The target is tRNA(adenine(34)) deaminase from Chryseobacterium, and the binder is a nanobody.
Target sequence: MAQSLQSHDIPYLKRCLELAEEAVNAGDHAFGSVLVDADGKIRAEARNKINEKTALAHPEYDLALWAAENLTPEECASATLYTTGEHCPMCAGAHGWAQVGTIVYLSSAQQSTEWQREAGQPDGPVYFLPVEKIIKNIIVRGPGDGEMLNKIKALHQKVWQR
Starting nanobody sequence: QVQLQESGGGLVQAGGSLRLSCTASGRTFSILMMGWFRQAPGKEREFVATVFVKDGRTDYADSVKGRFTISRDNAKNTVYLQMNSLKPEDTAVYYCAAPVITDRERNVHEEYWGQGTQVTVSS

This is the structural model for those sequences.
Amino acid sequence: MAQSLQSHDIPYLKRCLELAEEAVNAGDHAFGSVLVDADGKIRAEARNKINEKTALAHPEYDLALWAAENLTPEECASATLYTTGEHCPMCAGAHGWAQVGTIVYLSSAQQSTEWQREAGQPDGPVYFLPVEKIIKNIIVRGPGDGEMLNKIKALHQKVWQR
Amino acid sequence: QVQLQESGGGLVQAGGSLRLSCTASGRTFSILMMGWFRQAPGKEREFVATVFVKDGRTDYADSVKGRFTISRDNAKNTVYLQMNSLKPEDTAVYYCAAPVITDRERNVHEEYWGQGTQVTVSS
Repeated sequence: MAQSLQSHDIPYLKRCLELAEEAVNAGDHAFGSVLVDADGKIRAEARNKINEKTALAHPEYDLALWAAENLTPEECASATLYTTGEHCPMCAGAHGWAQVGTIVYLSSAQQSTEWQREAGQPDGPVYFLPVEKIIKNIIVRGPGDGEMLNKIKALHQKVWQR
Repeated sequence: QVQLQESGGGLVQAGGSLRLSCTASGRTFSILMMGWFRQAPGKEREFVATVFVKDGRTDYADSVKGRFTISRDNAKNTVYLQMNSLKPEDTAVYYCAAPVITDRERNVHEEYWGQGTQVTVSS
């Protein structure tokens, strides 16, 4: 079961929102992620690029790959991946293999599924499960609330109206 | 192992200004950032502003951008929140927060909070 957000998560989630907005402005979907090490330094950032590159161009996948290629196992275990939306099963699998220790998401997969239904959007090609059912021994915090949650929902709605 | 002491709260008329400060003491070298949160009666605690220790980057809630400025005096381990153009909606208890990593292997952070300082903005 996901834990509540901590105060230090907020600035990183706000950065993820900025990246998600950049993706929307570029014609992609509303997703942004940052990878943060144990010292609080952002080591890598990514945003959705599915229309610019390929259907697999998810920021959570890109950062899991980056972590596997650039960090030691100990650094990965101490790192946190922040994201605007909880990982799909592909991204969760990549995250688990990279052994990144913590996930923090602004919106859950359950929330985004509900938002899609409210907006009449077609169902996607995969089932969304909580990342805790896909990745063993993962620390999870989320979802957010208030202004940030409303903003990510609005960014998704903007995408769906295109 | 870290203690936070806030000061600077009070009563002010709408349109006025206040400056909050928060001084950290103890094992301060592991502080990642220092920031301010606020809580109005009956509402959840909300983010106001933060400053990152290593690079000085700042971030603000949308509701305070352009009116509030956060700054840090590294030599004094003190963060300041300059609050201008205050509105009744800014009335809240303001808390200083400082997250510190305490267990790298488990990615555990401990959050230190001040006691809070009341800001009341009268119309």
No laboratory measurements enter this account; the structures and the effects on binding are all computational predictions.

The first mutant carries Arg104Phe + Glu105Trp, two neighboring substitutions in CDR3 that replace a positive and a negative side chain with large aromatic ones. The starting nanobody is the parent sequence here, and its modelled placement on the target is too uncertain to say what either old residue touches. The mutant is predicted to bind worse, so the parent sequence stays as it is. The new placement is equally uncertain, and no contact explains the result.

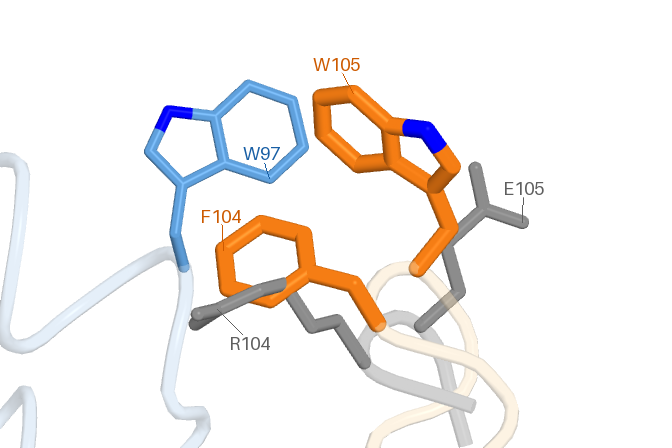
Close-up of Arg104Phe + Glu105Trp, with the old side chains in gray, the new ones in orange and target residue Trp97 in blue, the old binder being laid onto the new pose. Each close-up shows one of several predicted models, with close polar atoms joined by dashes; the discussion ignores those that don't recur across predictions.

The next mutant, again built on the starting nanobody, combines Arg57Trp in CDR2 with Glu111Arg near the end of CDR3. The contacts of both old residues remain unknown. Predicted affinity decreases, and neither substitution is kept. Glu111Arg reverses a charge, which may matter, but the two changes are not separated and the model gives no dependable contacts for either.

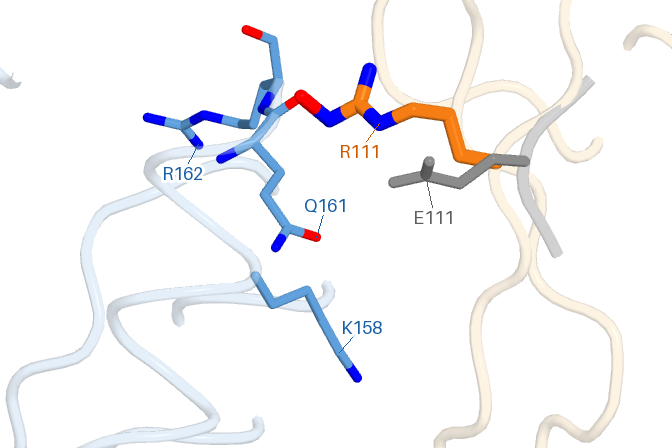
Close-up of Glu111Arg near target residues Lys158, Gln161 and Arg162, with the old binder laid onto the new pose.

Arg104Asn is then tested alone on the same parent sequence. It exchanges a long, positively charged CDR3 side chain for a shorter, neutral one, and the old contacts are still unresolved. The substitution is predicted to be harmful, and Arg104 stays. Both replacements tried at this position remove the positive charge, so that charge may be useful, although no reliable contact confirms it.

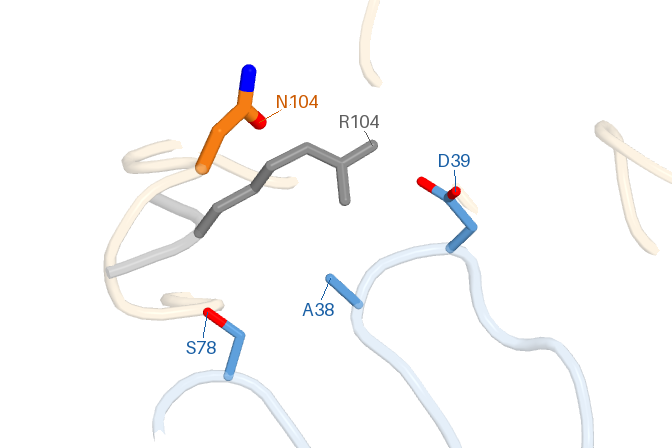
Close-up of Arg104Asn near target residues Ala38, Asp39 and Ser78.

His109Val + Glu111Asp changes two CDR3 positions of the starting nanobody. Valine is smaller and nonpolar; aspartate keeps the negative charge of glutamate on a shorter side chain. What the old residues touch is again unknown. This mutant is predicted to bind far better and becomes the new parent sequence. The model now places the nanobody with confidence. Val109 lies against the target's His8, and its backbone hydrogen-bonds to Gln6. Asp111 sits against Gln6 and Ser7 and hydrogen-bonds to both the side chain and the backbone of Ser7. A short acidic side chain plausibly suits the polar Ser7, but the gain belongs to the pair.

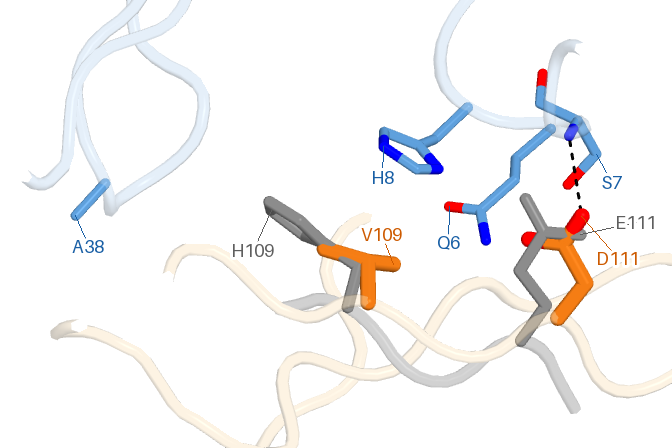
Close-up of His109Val + Glu111Asp near target residues Gln6, Ser7, His8 and Ala38.

Ile101Leu + Asn107Leu follows, built on that improved sequence. In the parent sequence, Ile101 only grazes the target's Ala38, while Asn107 rests against Ser78 and hydrogen-bonds to Thr102. The mutant is predicted to bind far worse and is dropped; its placement is no longer trustworthy. A leucine side chain cannot replace the hydrogen bond of Asn107, which is a likely contributor, though the substitutions are not tested apart.

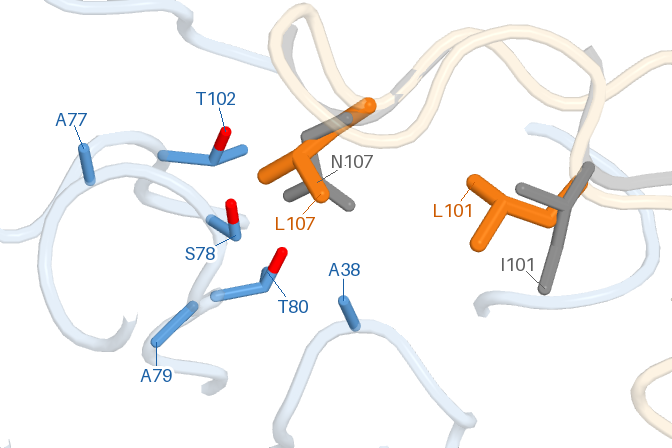
Close-up of Ile101Leu + Asn107Leu near target residues Ala38, Ala77, Ser78, Ala79, Thr80 and Thr102.

Pro99Asn acts at the start of CDR3, where Pro99 lies against the target's His8. This single substitution is predicted to destabilize the complex strongly, and Pro99 is retained. No dependable contact remains for Asn99. The likely reason is that a polar amide is a poor substitute for a nonpolar surface here.

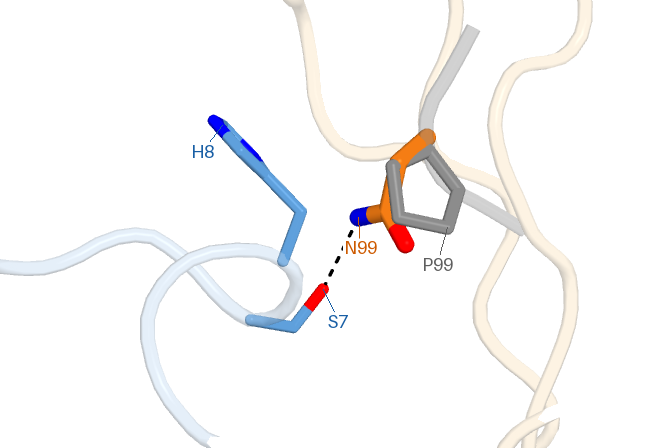
Close-up of Pro99Asn near target residues Ser7 and His8.

The same position changes again in Pro99Asp + Ile101Tyr. The parent sequence still has Pro99 against His8 and Ile101 lightly touching Ala38. Predicted affinity decreases greatly, and the parent sequence is unchanged. The confident placement disappears once more. A charged residue at 99 may be as unwelcome as the polar asparagine, but the bulkier Tyr101 could also contribute.

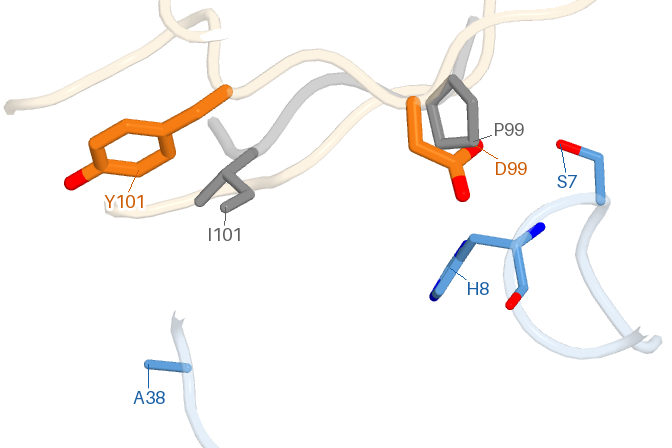
Close-up of Pro99Asp + Ile101Tyr near target residues Ser7, His8 and Ala38, with the mutant laid onto the pose of the earlier design.

Glu105Lys + Val109His reverses one CDR3 charge and returns histidine to position 109. Before the change, Glu105 is only loosely in contact with Ala77 and Ser78, while Val109 has its contact with His8 and its backbone hydrogen bond to Gln6. The mutant is predicted to bind worse, and neither change is carried forward. Lys105 stays near Ala77 and Ser78 and comes close to the target's Glu74, but only loosely. His109 keeps the contact with His8 without the hydrogen bond to Gln6, and the nearby Arg104 leaves Ala38. These lost contacts may explain the decline, without showing which substitution causes it.

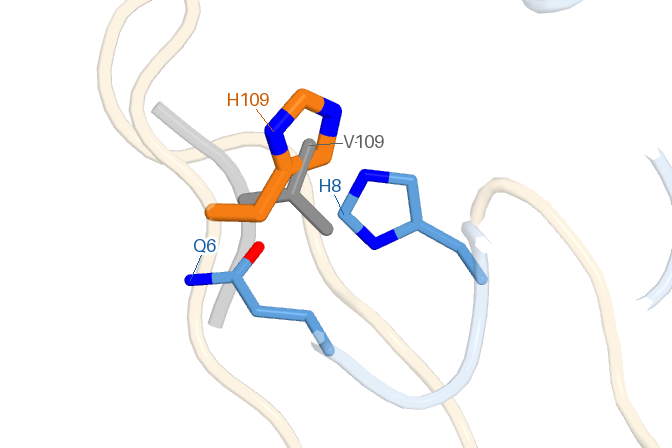
Close-up of Val109His near target residues Gln6 and His8.

Arg57Gln shortens a CDR2 side chain and removes its positive charge. In the parent sequence, Arg57 makes only slight contact with Tyr12, Gly40 and Ile42. The substitution is predicted to be harmless, with affinity about the same, and arginine is kept. Gln57 has no lasting contact with the target, which suggests that there is little here to lose.

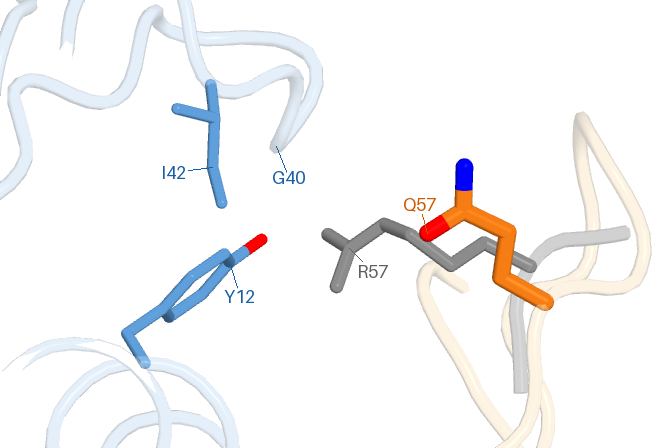
Close-up of Arg57Gln near target residues Tyr12, Gly40 and Ile42.

Val109Gln puts a polar, uncharged side chain where Val109 touches His8 and its backbone bonds to Gln6. The mutant is predicted to bind far worse, and Val109 remains in the parent sequence. With no reliable placement for Gln109, the contacts show what is lost but not why glutamine is unsuitable.

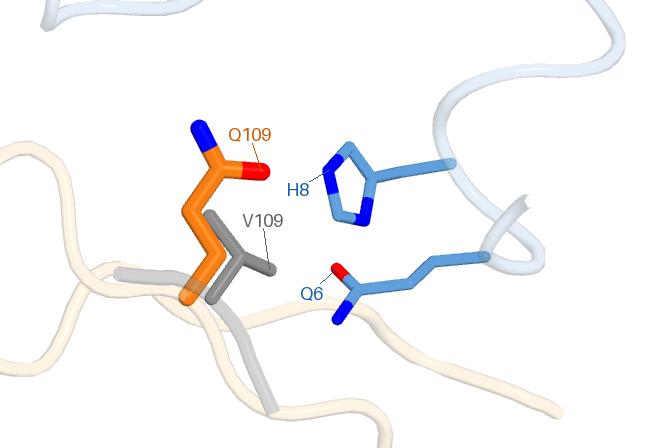
Close-up of Val109Gln near target residues Gln6 and His8.

Leu32Ile + Val109Pro alters CDR1 and CDR3 together. Leu32 and Val109 both lie against the target's His8, and the backbone of Val109 also bonds to Gln6. This pair is predicted to be very harmful and is not retained. The confident placement is lost. Proline lacks the backbone hydrogen that most residues can offer to a hydrogen bond, which may contribute, but the effect of Leu32Ile is not isolated.

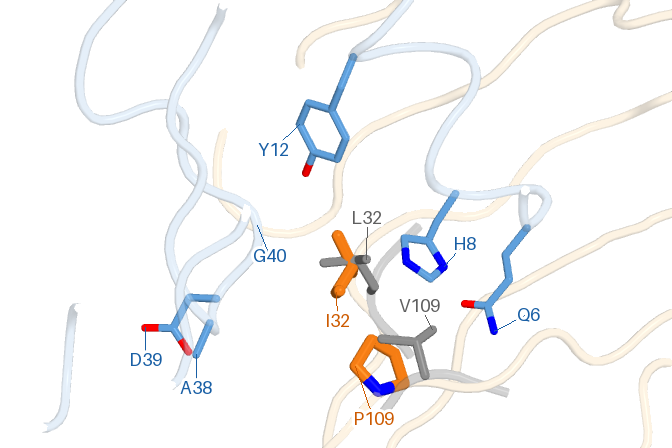
Close-up of Leu32Ile + Val109Pro near target residues Gln6, His8, Tyr12, Ala38, Asp39 and Gly40.

Met33Leu + Asn107Asp also joins CDR1 to CDR3. Met33 rests against His8 and Tyr12, while Asn107 sits beside Ser78 and bonds to Thr102. The mutant is predicted to bind much worse, and both old residues stay. No trustworthy contacts survive. Asp107 introduces a negative charge in place of a neutral amide, a possible cause that this pair cannot prove.

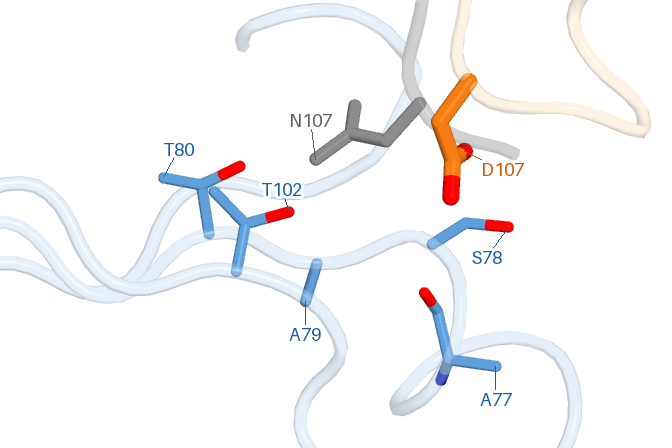
Close-up of Asn107Asp near target residues Ala77, Ser78, Ala79, Thr80 and Thr102.

Val108Pro + Val109His changes adjacent CDR3 residues. Val108 has no lasting contact in the parent sequence; Val109 has its familiar contacts with His8 and Gln6. The mutant is predicted to bind better and becomes the parent sequence. Pro108 now lies against Ala38. His109 stays against His8, and its side chain hydrogen-bonds to the backbone of Ala38, while the bond to Gln6 is gone. Elsewhere, Met33 gains Pro11 and Asp59 gains Lys14, whereas Leu32 leaves His8 and Phe47 leaves Pro11. Asp62 replaces Glu46 as the negative charge near the target's Glu147. The new contacts at Ala38 plausibly help, but credit is shared.

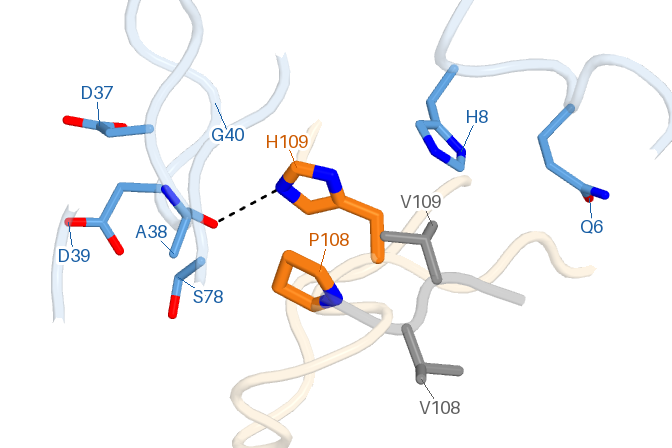
Close-up of Val108Pro + Val109His near target residues Gln6, His8, Asp37, Ala38, Asp39, Gly40 and Ser78.

Pro99Ala tests a small nonpolar side chain in place of the proline that touches His8. It is predicted to stabilize the complex and is carried forward. Ala99 keeps the contact with His8. Nearby, Met33 gains Ser7 but loses Tyr12, and Asp59 reaches Pro11. Nonpolar character seems to matter at 99, since alanine succeeds where asparagine fails.

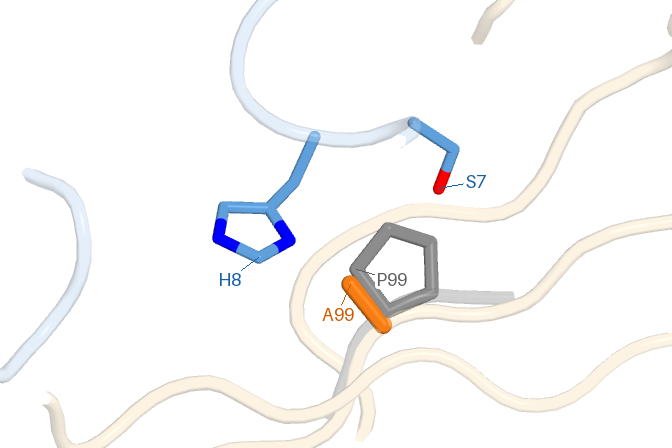
Close-up of Pro99Ala near target residues Ser7 and His8.

Leu32Phe + Met33Leu changes two adjacent CDR1 residues. In the updated parent sequence, Leu32 lies against Gly40, and Met33 against Ser7, His8 and Pro11. Predicted affinity increases, and both substitutions are kept. Phe32 still meets Gly40; Leu33 keeps His8 and Pro11 but not Ser7. Asp111 also loses its contact with Gln6, and Asp59 comes near Glu18, a like charge. The contacts listed do not account for the gain.

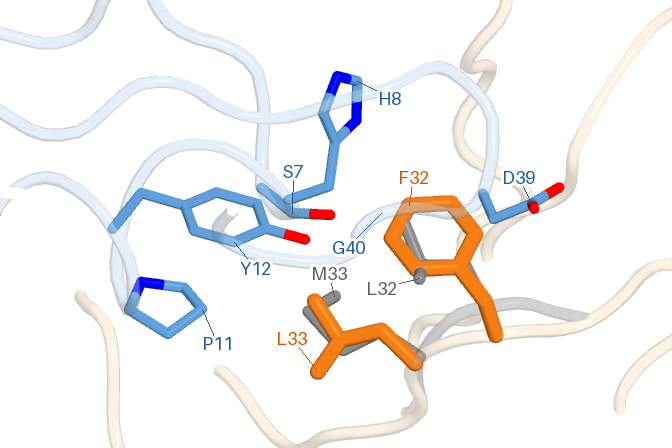
Close-up of Leu32Phe + Met33Leu near target residues Ser7, His8, Pro11, Tyr12, Asp39 and Gly40.

This last mutant is the best design overall, predicted to bind far better than the starting nanobody. It differs from the start by Leu32Phe, Met33Leu, Pro99Ala, Val108Pro and Glu111Asp; position 109 is histidine again.
Final nanobody sequence: QVQLQESGGGLVQAGGSLRLSCTASGRTFSIFLMGWFRQAPGKEREFVATVFVKDGRTDYADSVKGRFTISRDNAKNTVYLQMNSLKPEDTAVYYCAAAVITDRERNPHEDYWGQGTQVTVSS

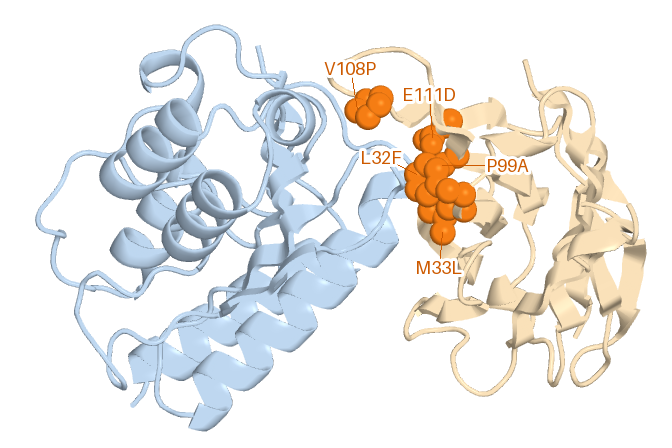
The whole final complex, with the target in pale blue, the binder in pale orange and the side chains that differ from the start shown as orange spheres.

For this target, the predictions favor a nanobody whose CDR3 carries much of the interface, supported by CDR1, CDR2 and nearby framework residues. Around the target's His8, they favor nonpolar side chains at binder positions 33 and 99; at 99, alanine is preferred to proline, and asparagine is strongly disfavored. Position 109 depends on its surroundings: histidine does well beside Pro108, while glutamine fares badly. At 111, a short acidic side chain that can bond to Ser7 looks suitable, though its benefit is never isolated.

Asn107 is best kept, as both mutants that replace it do far worse, each with a second change. In the final model it bonds to Arg141, while the side chain of Arg106, never varied, bonds to the backbone of Gly101 and Asn137. Phe47 and Phe52 offer aromatic surface to the helix containing Ile10, Pro11, Tyr12 and Lys14. Acidic residues need care: Asp62 forms a salt bridge with Lys151 but lies near Glu147, and Asp59 lies near Glu18. Position 57 appears tolerant, at least of glutamine.